Mutational analysis of a minibinder against SsrA-binding protein

The target is SsrA-binding protein from Betaproteobacteria, possibly a single domain of it: MTAPNPAQSGPRQRETRTVVDNRQARHLYFIEDTFEAGLMLRGWEVKAILAGQATFNGGSAFIRLKDGEAFVESLTITPLAQARKGLLEELEPTRPRQLLLNKAELRKLERRVDERGYTVVPLALTYTRKLKLNIGLAKGKKLHDKRDTVRQRDQQRDLARELKAA

The starting design is a 73-residue minibinder: SERDRRRKRRLERIARRLLMLALRVNMPEERLREVRGLANGEFRGNADQLKAAIEELFAEYLRIFEADVAAAQ

Predicted complex (target, then binder):
């Protein structure tokens, strides 16, 4: 019979929680390397993300790399009611958000996306003490089953319609 | 103009969607680079020219998609 342990629990650990996950990205791509990026967010965006009101739009979101900068594209954040003071469009729910990555990470990503079949995709928004975006170097899985083919045909028709209208 | 800039942003979003589709097929490397450039806002022409560039690459993507589907059967 062991005497009671000292009542000392260890220092409180900061646990990382996944706030929004890009489940579709893991279906569409082989993920080779992952990186953690900061994001330049407005105050209302932080609150909305923490409430779970963000989407990677069915796996459509991706990372744009240009001139030593990185942005997440097609991340939609739906404002909380308290943030709405005017028209939703003025909040810019789907605006590009600049990512904060170190220079070595940016150079690696830029070099790798020049390779055939590679892109960079967002994988998850996470939170410990700040919101972070996990991003991954991704290679597209080639089409090999009927469900993927049907899905892609649907996206083709959707895209054709949008392109005609644009 | 503001209208042209809005059209180009919309078309760039369409190019980004095309890129995601094209990554799933055996598209030639130079074609993928062209799509990526359009998706990244690197096109220097007006919105009509951008639309035409996207249409050309989309048509090529569709041909490759159908060839890949046929080859997988």
């Amino acid at each position: 019979m062991t005497a009671p342990n000292p009542a000392q629990s260890g220092p409180r650990q900061r646990e990382t929680r996944t706030v929004v996950d890009n489940r579709q990205a893991r279906h569409l791509y082989f993920i080779e390397d992952t990186f953690e990026a900061g994001l330049m967010l407005r105050g209302w965006e932080v609150k909305a993300i923490l409430a779970g009101q963000a989407t990677f739009n069915g796996g459509s979101a991706f990372i744009r790399l240009k001139d030593g900068e990185a942005f997440v594209e097609s991340l939609t954040i739906t404002p909380l009611a308290q943030a709405r003071k005017g028209l939703l469009e003025e909040l810019e729910p789907t605006r590009p958000r600049q990512l904060l990555l170190n220079k070595a990470e940016l150079r690696k990503l830029e070099r790798r996306v020049d390779e055939r079949g590679y892109t960079v995709v967002p994988l998850a928004l996470t939170y410990t003490r700040k919101l972070k975006l996990n991003i991954g170097l991704a290679k597209g899985k080639k089409l090999h089953d009927k469900r993927d083919t049907v899905r892609q045909r649907d996206q083709q028709r959707d895209l054709a319609r949008e392109l005609k209208a644009a | 103009s503001e209208r042209d800039r809005r059209r180009k942003r919309r078309l760039e979003r369409i190019a980004r969607r095309l890129l995601m589709l094209a990554l799933r097929v055996n598209m030639p490397e130079e074609r993928l680079r062209e799509v990526r450039g359009l998706a990244n806002g690197e096109f220097r022409g007006n919105a009509d020219q951008l639309k035409a560039a996207i249409e050309e690459l989309f048509a090529e993507y569709l041909r490759i998609f159908e060839a890949d589907v046929a080859a997988a059967q």

The site combines a target helix running through Thr149, Gln152, Gln156, Leu159 and Leu163, a loop at Lys141 to Leu143, and strands bearing Tyr29, Phe62, Glu73 and Thr119. The binder's first and third helices lie against the target helix, while its first and second reach the strands. All structures and effects on binding described here are computed, not measured. Each trial mutates the parent, meaning the best design so far, and is compared with it.

The first trial is Arg17Met, in the binder's first helix, where arginine packs on target Leu159 and forms a salt bridge with Glu162. Predicted binding is essentially unchanged, and the parent stays. Methionine lies against target Asp158 and Leu159, so its long, flexible side chain may make up in packing for the lost charge pair.

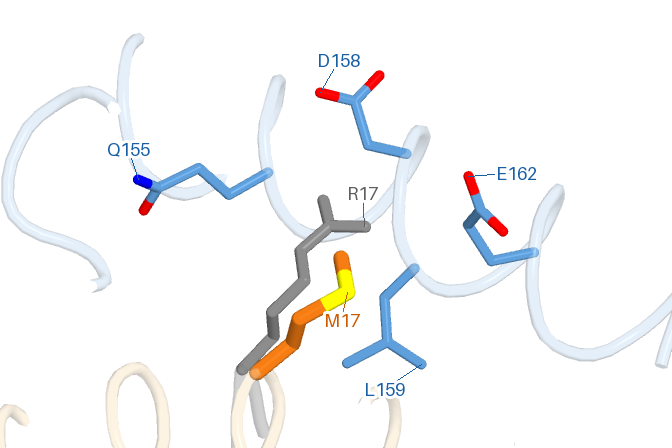
Arg17Met beside Gln155, Asp158, Leu159 and Glu162, with the old side chain gray, the new one orange and target residues blue. In every panel, a dashed line is a polar contact in that particular model; the discussion ignores those that don't recur across predictions.

Arg44Tyr/Phe58Ala changes a loop arginine near the like-charged target Lys66 and a third-helix phenylalanine resting on target Gln156, Leu159 and Ala160. The predicted effect is about neutral, and neither mutation is kept. Tyr44 finds no stable partner, and Ala58 only grazes target Leu159 and Leu163. Relief of repulsion could be offsetting lost packing, though the two are not tested separately.

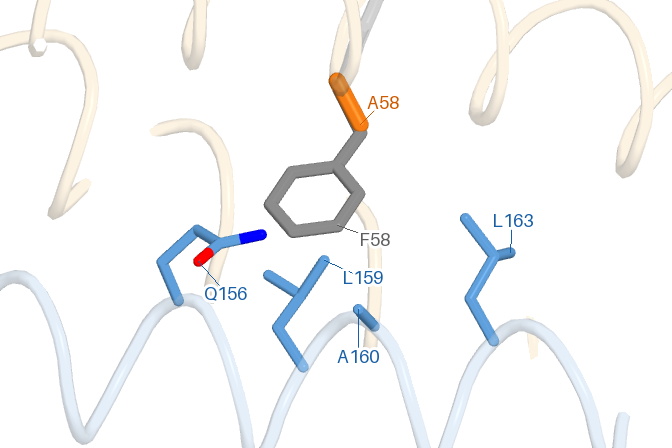
Phe58Ala with target Gln156, Leu159, Ala160 and Leu163.

In Leu21Phe/Leu62Phe, the first leucine touches target Gln152 and Gln155 from the first helix, and the second touches Gln156 from the third. This design is predicted to bind about as well as the parent, which is retained. Phe21 extends its reach to target Gln156 and Leu159, whereas Phe62 hardly meets Gln156. The rings appear to be accommodated without net benefit.

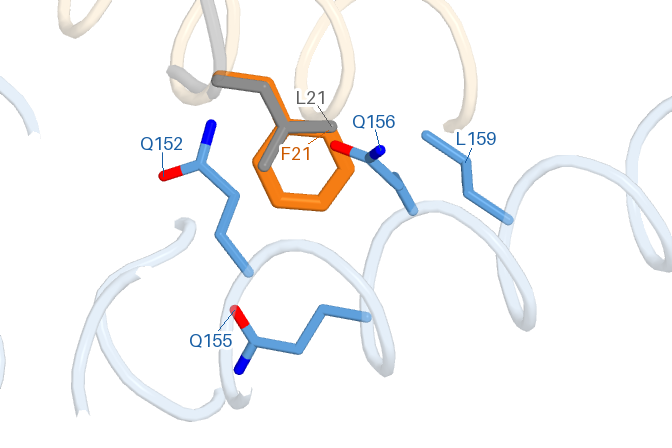
Leu21Phe with target Gln152, Gln155, Gln156 and Leu159.

Arg24Asn/Phe65Tyr alters the end of the first helix, where arginine hydrogen-bonds to the backbone of target Lys141 and Leu143 and pairs with Asp148, and the third helix, where phenylalanine packs on target Leu143, Thr149, Gln152, Arg153 and Gln156. Predicted binding is improved, and this becomes the parent. Asn24 gives up the salt bridge but keeps the backbone bonds and adds one to the backbone of target Leu28. Tyr65 retains most of the ring's packing and hydrogen-bonds to the backbone of target Thr149. Both plausibly help by satisfying main-chain polar groups, but neither can be credited alone.

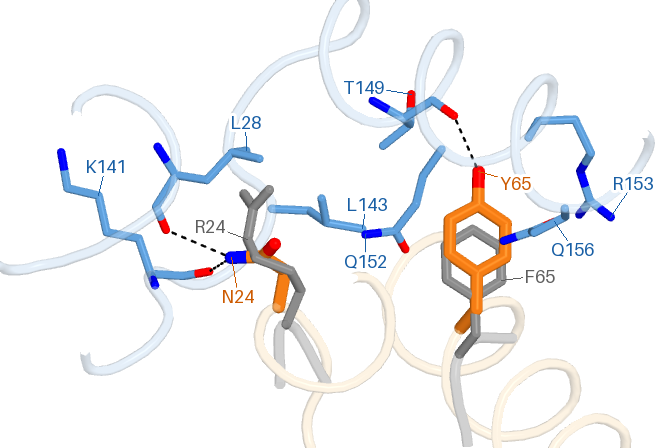
Arg24Asn/Phe65Tyr with target Leu28, Lys141, Leu143, Thr149, Gln152, Arg153 and Gln156.

Leu18Ile replaces a first-helix leucine that only brushes target Leu159. The variant is predicted to bind better, so Ile18 joins Asn24 and Tyr65 in the parent. Isoleucine is just as marginal to the interface. Binder Phe58 gains packing on target Leu163 while other contacts lapse, leaving no clear explanation.

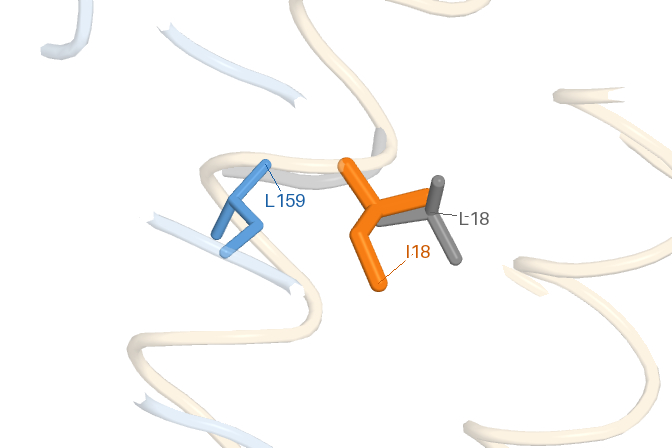
Leu18Ile with target Leu159.

Arg10Gln/Gly41Leu changes a first-helix arginine lying on target Ala166 and a loop glycine whose backbone hydrogen-bonds to target Lys66. The predicted effect is strongly negative, and the pair is discarded. Gln10 still reaches Ala166, but Leu41 loses the bond to Lys66. The loop may need a backbone shape that glycine adopts easily, although a cost from Gln10 cannot be excluded.

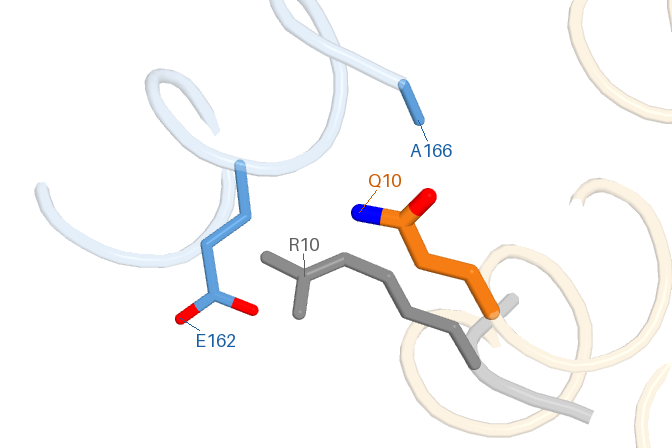
Arg10Gln with target Glu162 and Ala166.

Leu62Lys/Glu66Gln concerns the third helix, where leucine packs on target Gln156 and glutamate pairs with target Arg153. Predicted binding is greatly reduced, so the parent stands. Lys62 keeps the packing, while Gln66 has no lasting contact. Removing an acid and adding a base near Arg153 probably makes the electrostatics less favorable.

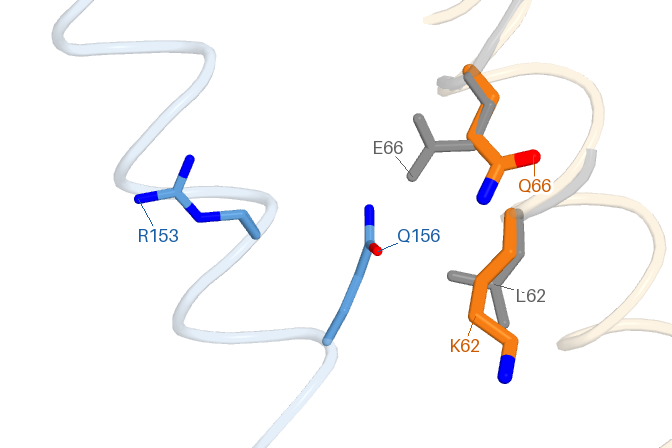
Leu62Lys/Glu66Gln with target Arg153 and Gln156.

Asn24Phe exchanges the asparagine that bonds to the backbone of target Leu28, Lys141 and Leu143. The result is predicted to bind far worse and is set aside. The ring packs on target Leu28, Tyr29, Gly140 and Leu143, but the hydrogen bonds are gone. Nonpolar bulk seems a poor substitute where the target offers backbone polar groups.

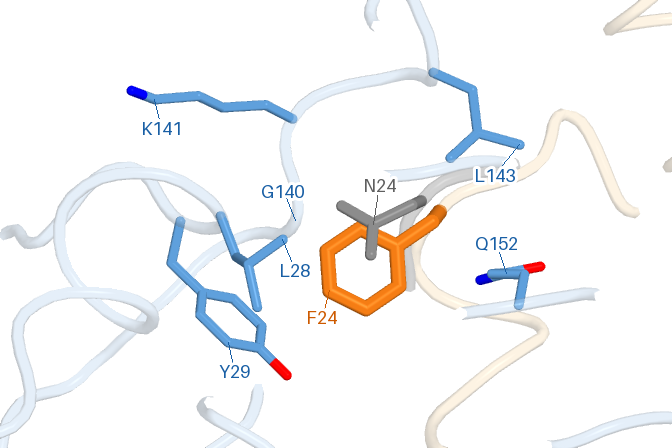
Asn24Phe with target Leu28, Tyr29, Gly140, Lys141, Leu143 and Gln152.

Leu19Thr acts on a first-helix leucine that rests against target Phe62. Here predicted binding falls sharply, and leucine is kept. Threonine makes no consistent target contact, and neighboring binder Met20 loses its backbone bond to target Tyr29. A shorter, more polar residue presumably cannot cover the aromatic ring.

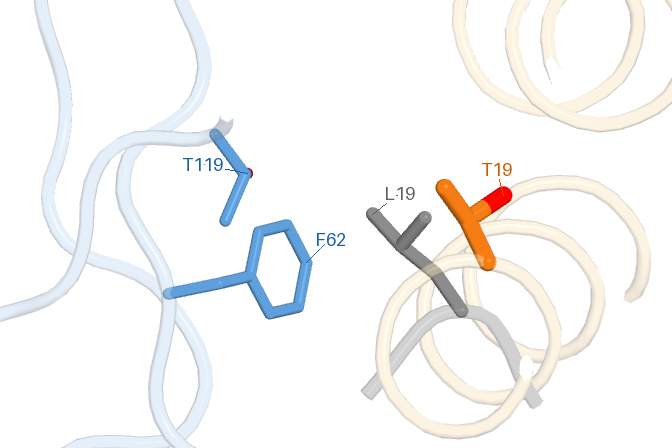
Leu19Thr with target Phe62 and Thr119.

Arg36Met/Val69Asn replaces a second-helix arginine hydrogen-bonded to target Thr119 and a third-helix valine packed on target Thr149. The predicted effect is large and negative, and neither is adopted. The binder shifts on the target, with Met36 lacking a regular partner and Asn69 just skimming target Arg153. Losing anchors at separate parts of the site may allow the movement.

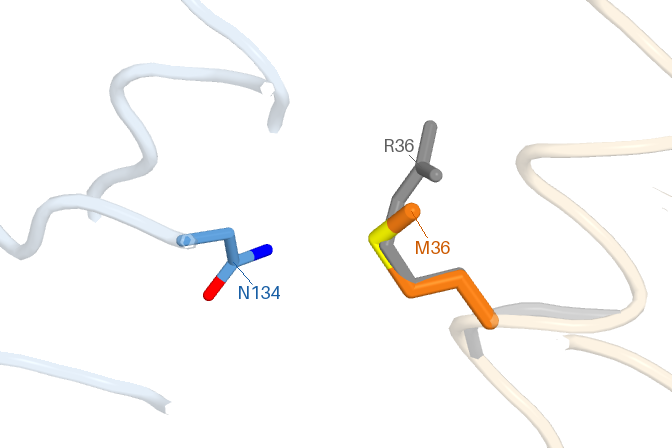
Arg36Met with target Asn134, the old binder superimposed on the new pose.

Ile14Leu swaps isomers at a first-helix position contacting target Glu162 and Leu163. The design is predicted to bind worse, leaving Ile14 in place. Leucine touches the same residues, yet binder Arg16 loses its salt bridge to target Glu73, and binder Leu19 leaves target Phe62. Altered branching might reseat the helix, but similar losses recur with unrelated mutations and may simply mark a looser modelled interface.

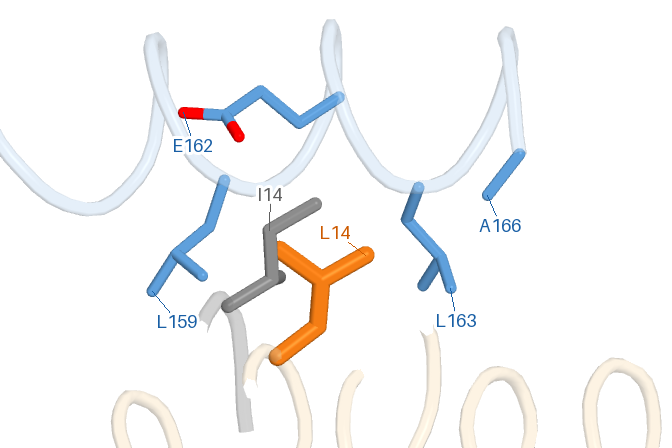
Ile14Leu with target Leu159, Glu162, Leu163 and Ala166.

Ala39Gly removes a second-helix methyl group in faint contact with target Phe62 and Arg64. Predicted binding is much reduced, and the parent is retained. Glycine has no persistent contact, and binder Leu19 and Met20 lose contacts with the target strands. So small a direct loss hardly explains the outcome; glycine's tendency to destabilize helices may contribute.

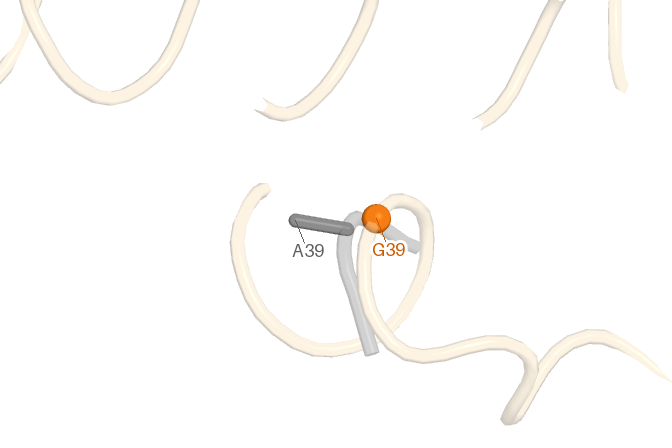
Ala39Gly with the old binder superimposed on the new pose and no target residue near enough to draw.

Arg17Ile revisits an arginine that, in the current parent, hydrogen-bonds to target Gln155 as well as contacting Leu159 and Glu162. It is predicted to bind much worse and is not kept. Isoleucine holds only the Leu159 packing. Since methionine was tolerated, albeit in the starting design, the lost charge may not be the whole cause: a short, branched side chain may also fit less well than a long, flexible one.

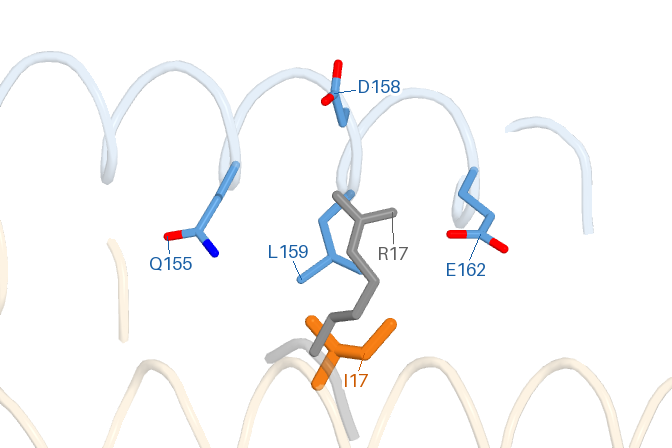
Arg17Ile with target Gln155, Asp158, Leu159 and Glu162.

Leu23Trp/Leu62His changes a first-helix leucine seated on target Tyr29 and Thr119, together with the leucine on target Gln156. The predicted effect is strongly negative, so both leucines remain. Trp23 leaves Tyr29 and lies against target Gly117, Tyr118 and Thr119, while His62 scarcely reaches Gln156. Tryptophan may be too large for leucine's place, though histidine could share the cost.

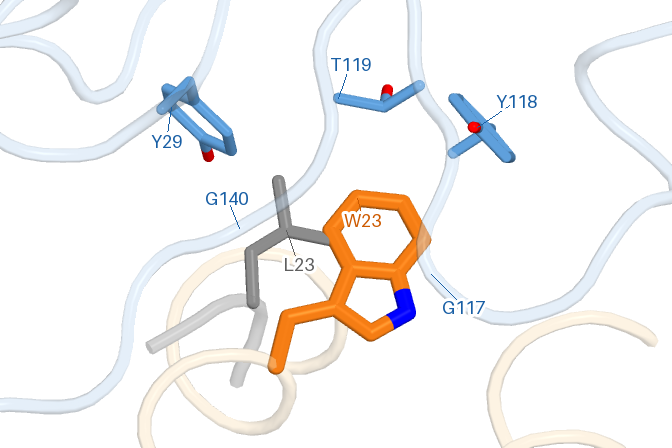
Leu23Trp with target Tyr29, Gly117, Tyr118, Thr119 and Gly140.

Asn24Gly strips the side chain from the residue bonded to the backbone of target Leu28, Lys141 and Leu143. Predicted binding is greatly reduced, and asparagine stays. Glycine makes only glancing contact with target Lys141 to Leu143. As both glycine and phenylalanine lose the bonds that arginine and asparagine make, hydrogen bonding appears to matter more here than size.

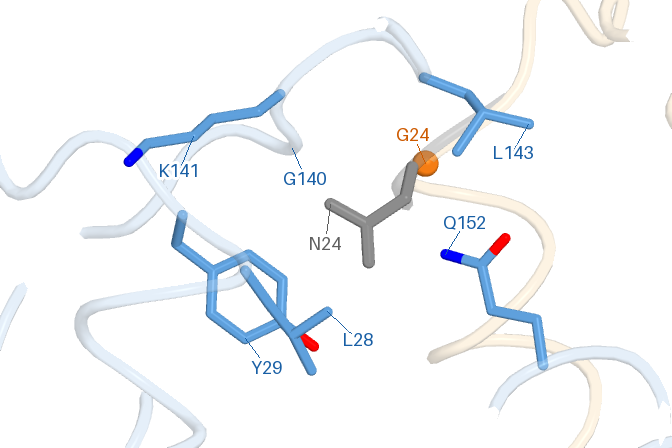
Asn24Gly with target Leu28, Tyr29, Gly140, Lys141, Leu143 and Gln152.

Arg17Gln/Asn40Asp replaces the arginine contacting target Gln155, Leu159 and Glu162 and a second-helix asparagine lightly touching target Phe62 and Arg64 to Lys66. The pair is predicted to bind far worse and is dropped. Gln17 keeps only Leu159, and Asp40 finds no steady partner despite the basic target residues nearby. The resemblance to Ile17 suggests a cost at position 17, but the contribution of Asp40 is unresolved.

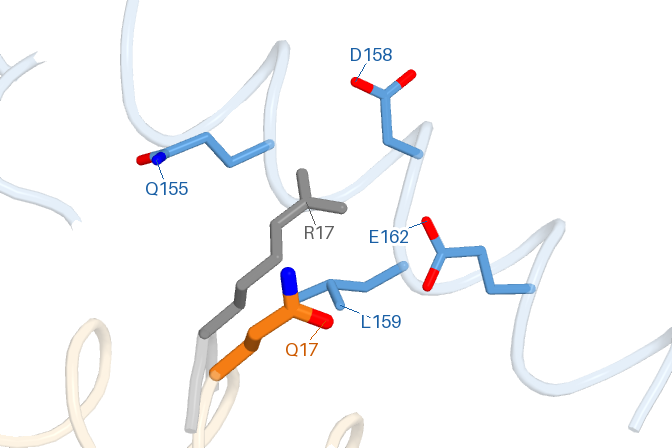
Arg17Gln with target Gln155, Asp158, Leu159 and Glu162.

The best design overall is Leu18Ile/Arg24Asn/Phe65Tyr, which has a confidently modelled interface and is predicted to bind far better than the start: SERDRRRKRRLERIARRILMLALNVNMPEERLREVRGLANGEFRGNADQLKAAIEELFAEYLRIYEADVAAAQ

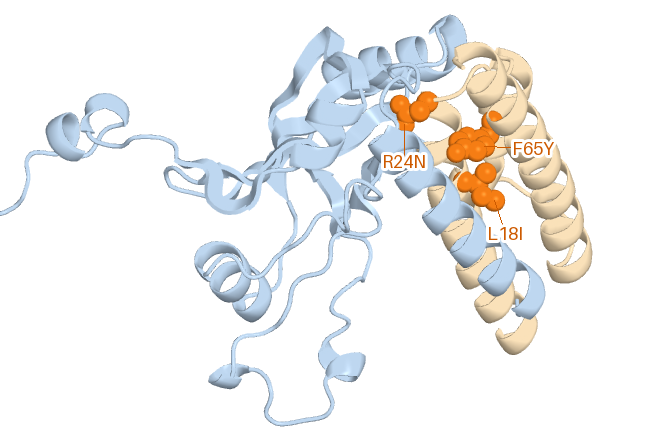
The final complex, with the target pale blue, the binder pale orange and side chains that differ from the start as orange spheres.

The predictions favor a binder that combines hydrogen bonds to the target's backbone with well-fitted nonpolar packing. Position 24 calls for a side chain that can bond near target Leu28 and Lys141, preferably asparagine in partnership with Tyr65, whose ring lies on the target helix and whose hydroxyl reaches Thr149. Isoleucine is preferred at 14 and 18, leucine at 19 against target Phe62, alanine at 39, and a long side chain such as arginine at 17. Less certainly, because they were changed only in pairs, Arg10, Leu23, Arg36, Asn40, Gly41, Leu62, Glu66 and Val69 are worth preserving. The predictions argue against glycine at 24 or 39, phenylalanine at 24, short branched residues at 17 or 19, and a more positive binder surface beside target Arg153.